Scientist: The target is the Halobacterial output domain-containing protein from Halobacteria: MGQSLAVDTDEVHERIVTGVATLEGIDPLSLPPLFEAVDPDALAAIFATTESGERRAGRIGFSYADHEITVEFDQCGDPVVTID

The starting minibinder is: SSEREEKIKRQLMREFGYSEEEAEFVAWFLDRPSGYMSEELLRQIENGTYPRSLWERIAAQGLIIYRLLKRQQ

A model of the two together, with the target as the first chain:
């Protein structure tokens, strides 16, 4: 069962970790480090704004803790985190 | 070890502004013998050779877990 949630850009990391813990129903202390699944600097870089303050549209997909994670964003909206 | 754990705690408070309670938990969490972090990575963090921005993001997972566990109380 997939779950999608729009979050502020600075909440994407927390959403992924919290969402996986909830879906697995496991002890959060058992979660692997997110940095082994995706480069955190690469994740931050795709949300960079232009000189005009607009964001680029984009999508990143990776596996984390046996879930498929997708972070999608457009030029205007909050990023949407999908956890499958 | 308690010595490495204390060094990490002080780094979190000094460099990233964590409260003492937050830093104590996160330092314990990262330094656990369960192997969450490799010994090589912990050594690099302890002696300051690991990139600071990546270190901050690694520590952030510990802080997220701290907050999640507090909500469950």
């Amino acid at each position: 069962m997939g779950q999608s949630l729009a979050v502020d850009t600075d909440e994407v990391h927390e959403r992924i970790v919290t969402g996986v813990a909830t879906l697995e129903g496991i002890d959060p202390l058992s979660l692997p480090p997110l940095f082994e699944a995706v480069d955190p600097d690469a994740l931050a870089a795709i949300f960079a704004t232009t000189e005009s303050g607009e964001r680029r549209a984009g999508r990143i997909g990776f596996s984390y803790a046996d879930h498929e994670i997708t972070v999608e964003f457009d030029q205007c909206g909050d990023p949407v985190v999908t956890i499958d | 070890s308690s010595e490495r754990e204390e060094k990490i705690k002080r780094q979190l408070m000094r460099e990233f502004g964590y409260s003492e309670e937050e830093a104590e938990f996160v330092a314990w969490f990262l330094d656990r013998p369960s192997g969450y972090m490799s010994e090589e990575l912990l050594r690099q963090i302890e002696n300051g050779t690991y990139p600071r921005s990546l270190w901050e993001r690694i520590a952030a997972q510990g802080l997220i877990i701290y907050r999640l566990l507090k909500r469950q109380q």

Colleague: All structures and binding outcomes here are computed, not measured.

Scientist: What is the net effect of changing binder tryptophan 28 to valine and isoleucine 64 to glutamine?

Colleague: A large predicted loss in binding. In the parent sequence, the best design so far, Trp28 rests on target Leu29, and Ile64 on target His13, Glu14 and Val17. The variant has no reliable pose. Both substitutions plausibly remove hydrophobic packing, but their effects cannot be separated.

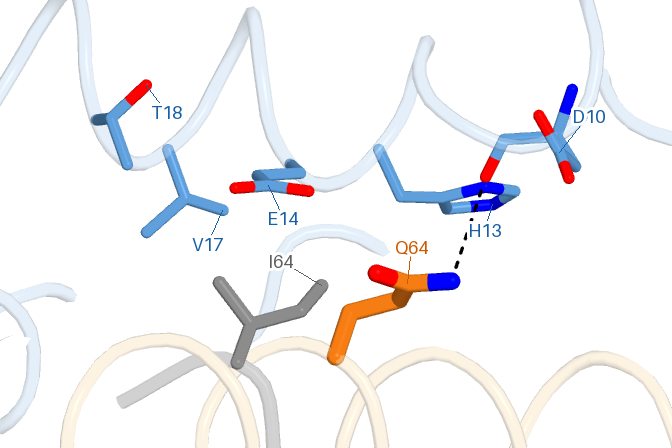
Isoleucine 64 to glutamine near target Asp10, His13, Glu14, Val17 and Thr18, with the old side chain gray, the new one orange and target residues blue. Throughout, dashed lines are the polar contacts of just the one model drawn; only those that persist from model to model count as bonds in the text.

Scientist: Will the target be bound less tightly after changing leucine 41 to lysine?

Colleague: No, about equally tightly in the prediction. Leu41, in the binder's third helix, only grazes target Phe35, whereas lysine forms a salt bridge with target Glu36. Competition from water may limit that pair's value. The parent sequence stays.

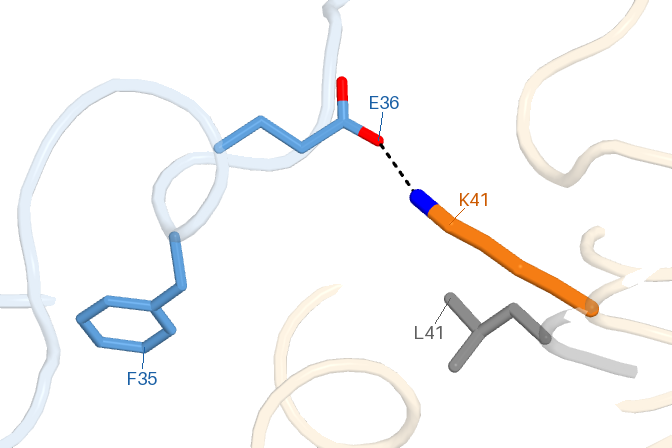
Leucine 41 to lysine, beside target Phe35 and Glu36.

Scientist: Does changing arginine 57 to glutamate and isoleucine 64 to methionine damage the interface?

Colleague: Yes, predicted binding suffers badly, so neither is kept. Both sit in the binder's fourth helix, where Arg57 meets target Pro40 and Ile64 covers the patch around target Val17. The variant cannot be placed confidently. Reversing a charge or replacing a branched side chain with a flexible one could each be responsible.

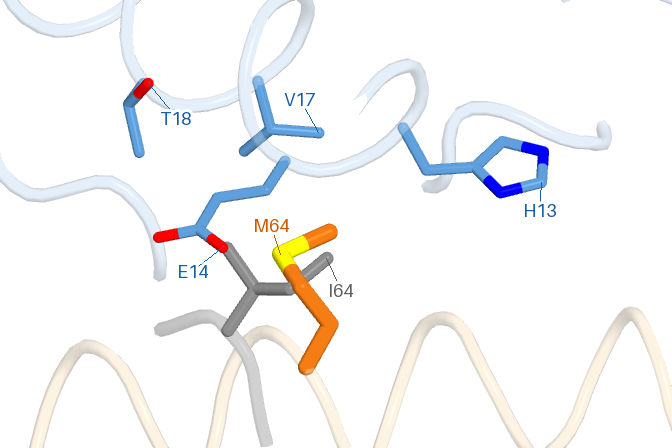
Isoleucine 64 to methionine, with target His13, Glu14, Val17 and Thr18.

Scientist: Pick the word for binding after leucine 54 to glutamine: stronger or weaker?

Colleague: Neither; it is modelled as about equal. This fourth-helix position trades packing against target Pro40 for a hydrogen bond to target Asp41. The exchange appears even, and leucine stays.

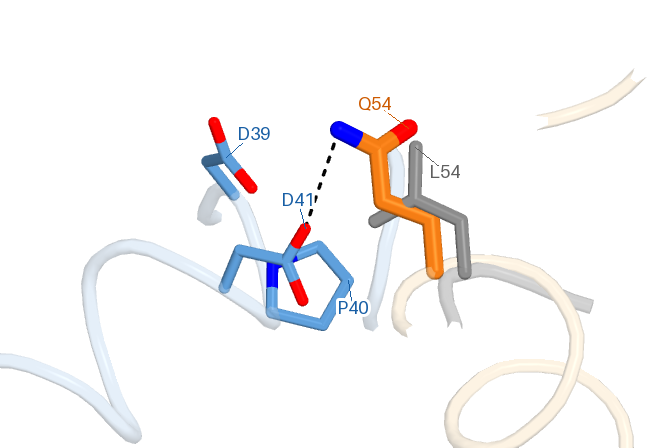
Leucine 54 to glutamine, near target Asp39, Pro40 and Asp41.

Scientist: Is leucine 69 to alanine, with arginine 71 to lysine, expected to increase affinity?

Colleague: No, a large decrease is expected, and both are dropped. Binder Leu69 covers target Pro28 and Leu29, while Arg71 hardly reaches target Glu14. Losing the leucine's nonpolar bulk seems the likelier cause, but the substitutions come together and yield no dependable pose.

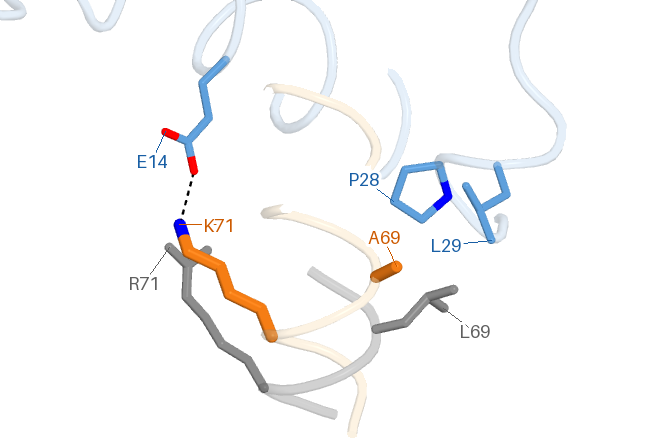
Leucine 69 to alanine and arginine 71 to lysine, with target Glu14, Pro28 and Leu29.

Scientist: What is the net effect of arginine 57 to tryptophan plus glutamine 61 to tyrosine?

Colleague: Essentially none on predicted binding. Trp57 keeps target Pro40 and adds His13. Tyr61 still lies against target Val17 and Pro33 and adds packing on Leu34 and Phe35. It retains glutamine's hydrogen bond to the target's Pro32 backbone but loses those to the Leu34 backbone and target Tyr64. Binder Arg67 also gains a salt bridge with target Glu14. The gains may simply offset the lost bonds, and the parent sequence stands.

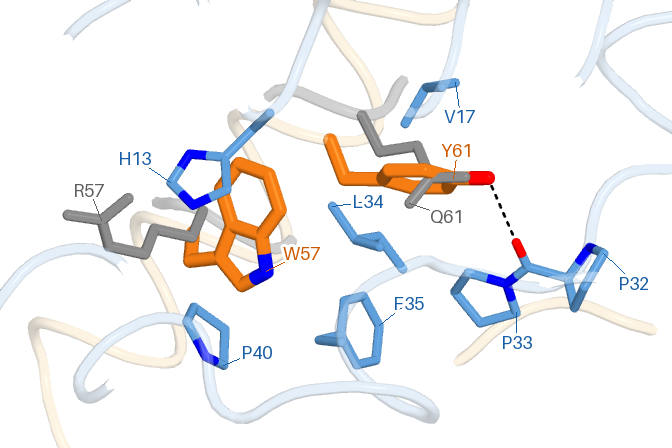
Glutamine 61 to tyrosine and arginine 57 to tryptophan, among target His13, Val17, Pro32 through Phe35, and Pro40.

Scientist: Will the target be held less tightly after isoleucine 65 to tyrosine?

Colleague: Yes, far less tightly, by prediction. Ile65, in the binder's fourth helix, sits against target Pro28. No trustworthy pose emerges with tyrosine, whose large ring and polar hydroxyl may not fit that nonpolar contact. Isoleucine stays.

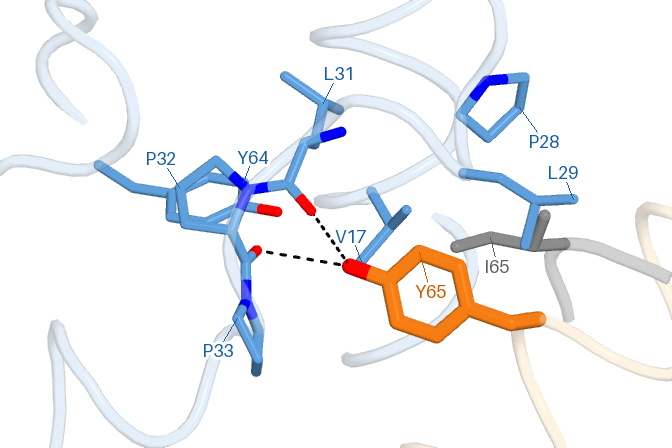
Isoleucine 65 to tyrosine, near target Val17, Pro28, Leu29 and Tyr64.

Scientist: Can you tell me whether phenylalanine 29 to tyrosine, with glutamine 61 to serine, harms the interface?

Colleague: Yes, modelled binding suffers, and neither carries forward. Phe29, in the binder's second helix, touches target Leu29, while Gln61 hydrogen-bonds to the target's Pro32 and Leu34 backbone. Serine may be too short to reach, or tyrosine's hydroxyl may be unwelcome. The pose is too uncertain to say.

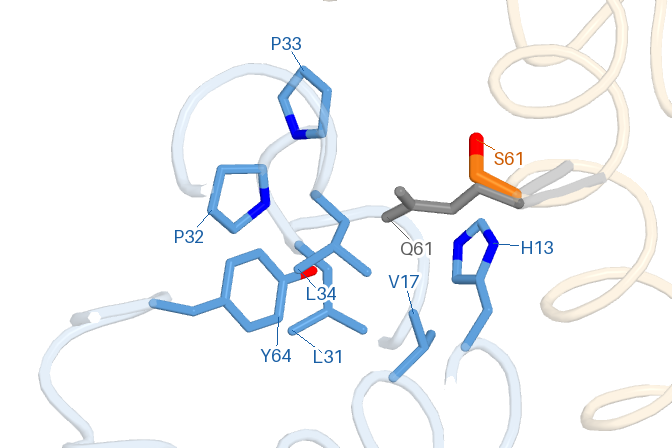
Glutamine 61 to serine, laid onto the parent sequence's pose, near target Val17, Pro32, Pro33, Leu34 and Tyr64.

Scientist: With serine 53 to arginine and glutamine 61 to glutamate, is binding stronger or weaker?

Colleague: Stronger, in the prediction. Binder Ser53, in the fourth helix, scarcely reaches target Asp41, but the longer, positive arginine forms a salt bridge with it. Glu61 packs against target Leu34 and Phe35 and hydrogen-bonds to their backbone, whose amide groups suit a carboxylate. It gives up glutamine's contacts with target Val17, Pro32, Pro33 and Tyr64, and binder Leu54 leaves target Pro40. Neither substitution can be credited alone, and both enter the parent sequence.

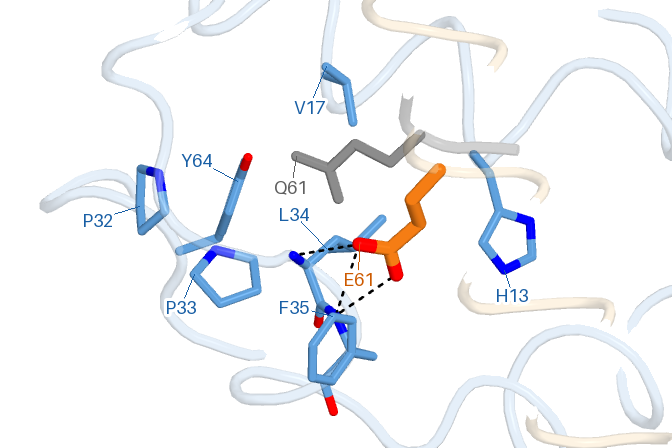
Glutamine 61 to glutamate, with target His13, Val17, Pro32 through Phe35, and Tyr64.

Scientist: Should we expect leucine 69 to isoleucine to raise affinity?

Colleague: No, little change is expected. Both side chains cover target Pro28 and Leu29, suggesting that similar hydrophobic bulk serves despite different branching. Leucine is retained.

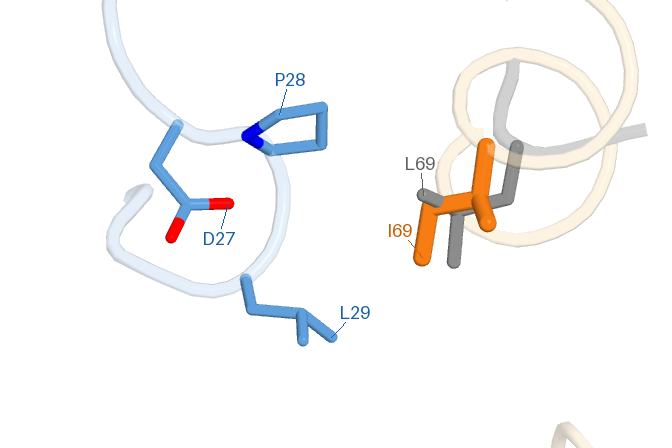
Leucine 69 to isoleucine, beside target Asp27, Pro28 and Leu29.

Scientist: What is the net result of tryptophan 28 to phenylalanine and isoleucine 64 to valine?

Colleague: A large loss in computed binding, so the parent sequence stays. Both substitutions remain hydrophobic but shrink the side chain, at position 28 against target Leu29 and at 64 against target His13, Glu14 and Val17. Size may matter at either site, though there is no credible pose to show which.

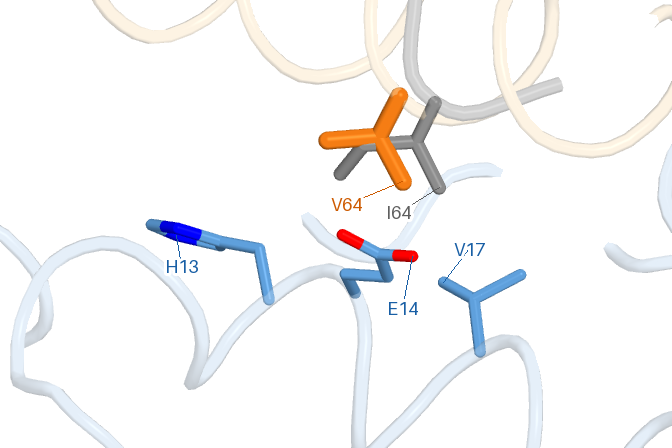
Isoleucine 64 to valine, with target His13, Glu14 and Val17.

Scientist: Will the target be bound less tightly after arginine 57 to phenylalanine?

Colleague: No, it is predicted to be bound more tightly. In the current parent sequence, Arg57 touches target Pro40 and forms a salt bridge with Asp41. Phenylalanine gives up that bridge but nestles among target His13, Phe35, Pro40 and Leu43, a largely nonpolar pocket that appears to suit a ring. Binder Leu54 regains target Pro40 and Glu61 meets target Pro33, while binder Tyr36 loses target Pro32. Phe57 is carried forward.

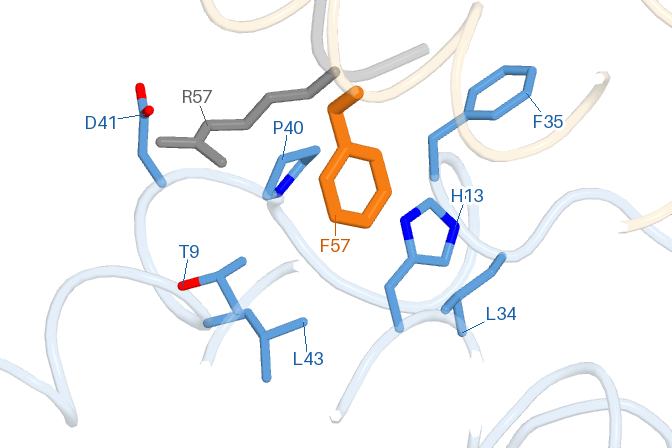
Arginine 57 to phenylalanine, among target His13, Leu34, Phe35, Pro40, Asp41 and Leu43.

Scientist: Does methionine 37 to phenylalanine, with leucine 68 to phenylalanine, damage the interface?

Colleague: No, predicted binding benefits. In a binder loop, Phe37 keeps methionine's contact with target Phe35 and adds Pro33. In the fourth helix, Phe68 covers target Thr18 and Pro28, as leucine does. Binder Tyr36 gains target Leu31 and Pro32, and Glu61 gains target Val17, while binder Arg67 loses a salt bridge to target Glu14. Aromatic rings often stack well on prolines, which may help at either position. Both join the parent sequence.

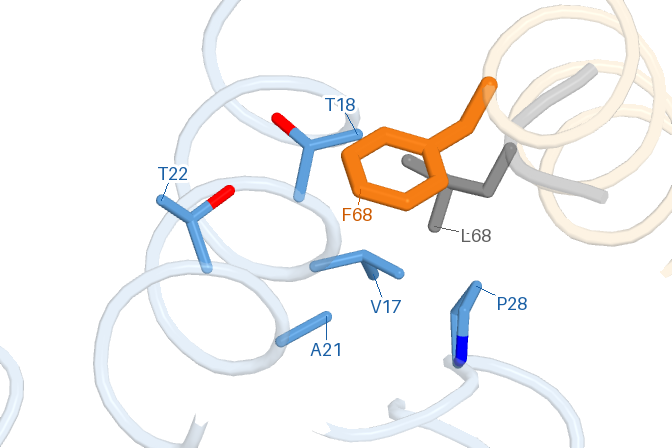
Leucine 68 to phenylalanine, near target Val17, Thr18, Ala21, Thr22 and Pro28.

Scientist: Which describes binding after glutamate 61 to glutamine and isoleucine 64 to alanine: stronger or weaker?

Colleague: Much weaker, as modelled. Gln61 recovers its hydrogen bonds to target Pro32 and Tyr64 but lacks glutamate's bond to His13. Ala64 touches target His13 and Glu14 but no longer Val17, and binder Leu69 loses target Pro28 and Leu29. New contacts from binder Tyr36 to the target's Ser30 backbone and from binder Ala60 to target His13 apparently cannot compensate. Lost hydrophobic packing is a plausible cause, though neither substitution is isolated. Both are dropped.

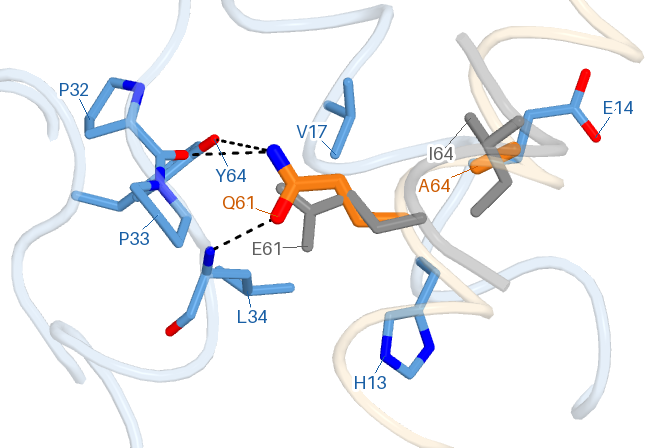
Glutamate 61 to glutamine and isoleucine 64 to alanine, with target His13, Glu14, Val17, Pro32 through Leu34, and Tyr64.

Scientist: Is phenylalanine 57 to leucine expected to increase affinity?

Colleague: No, a large decrease is expected. Phe57 contacts target His13, Leu34, Phe35, Pro40 and Leu43, whereas leucine meets only target Phe47. Binder Arg53 also loses its salt bridge, Glu61 its packing on target Leu34, and Ile64 its contact with target Val17. The ring may help seat the whole helix, and it stays.

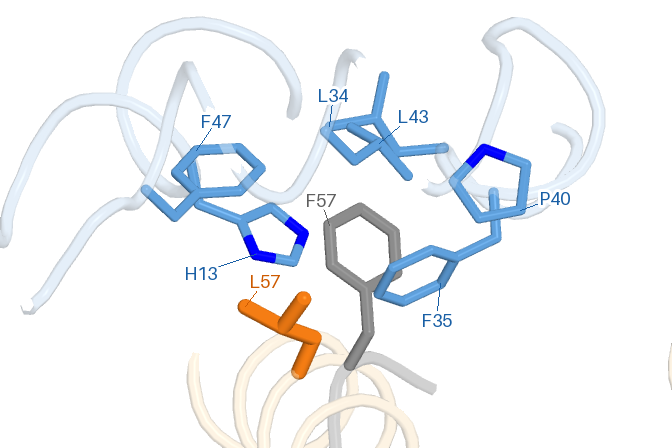
Phenylalanine 57 to leucine, among target His13, Leu34, Phe35, Pro40, Leu43 and Phe47.

Scientist: What is the net effect of alanine 60 to histidine and isoleucine 64 to serine?

Colleague: A large predicted loss in binding, so neither is kept. Binder Ala60 just brushes target His13, and histidine might crowd it. Small, polar serine probably cannot replace isoleucine's packing on target His13, Glu14 and Val17. Without a reliable pose, both explanations are tentative.

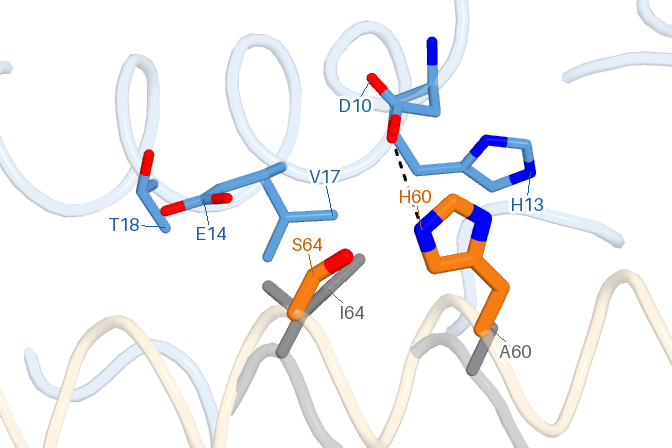
Isoleucine 64 to serine and alanine 60 to histidine, near target Asp10, His13, Glu14, Val17 and Thr18.

Scientist: Which design comes out best overall?

Colleague: The one carrying Phe37, Arg53, Phe57, Glu61 and Phe68. Its interface is confidently modelled, and its predicted binding is far better than the starting design's: SSEREEKIKRQLMREFGYSEEEAEFVAWFLDRPSGYFSEELLRQIENGTYPRRLWEFIAAEGLIIYRFLKRQQ

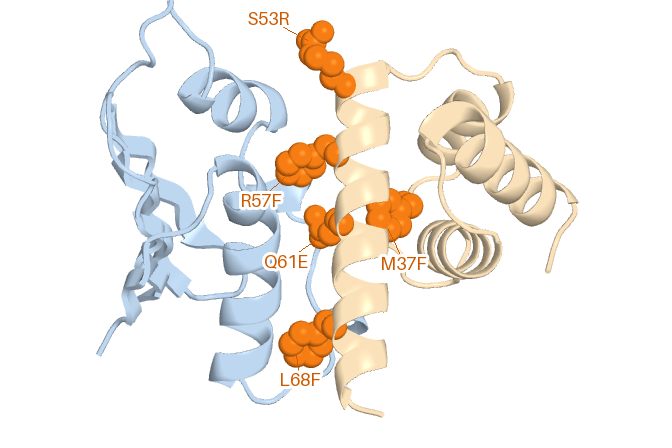
The whole final complex, with the target pale blue, the binder pale orange and side chains that differ from the start as orange spheres.

Scientist: What does this target want from a binder?

Colleague: The predictions favor a closely fitted, mostly hydrophobic face on the binder's fourth helix. That means phenylalanine at 57 in the pocket by target Phe35 and Leu43, isoleucine at 64 against target Val17, and Ile65, Phe68 and either leucine or isoleucine at 69 around target Pro28. Arg53 and Glu61, favored as a pair, add polar links to target Asp41, His13 and the Leu34 backbone.

Outside that helix, binder Trp28 and Phe29 cover target Leu29, while binder Arg32 hydrogen-bonds to that residue's backbone. The binder's loop aromatics, Tyr36 and Phe37, lie along the target from Leu31 to Phe35.

The predictions argue against leucine at 57 and tyrosine at 65. Every variant that replaces Ile64 or Trp28, or cuts Leu69 to alanine, also fares far worse, though each carries a second substitution. New polar contacts from binder positions 41 and 54 bring no clear predicted gain.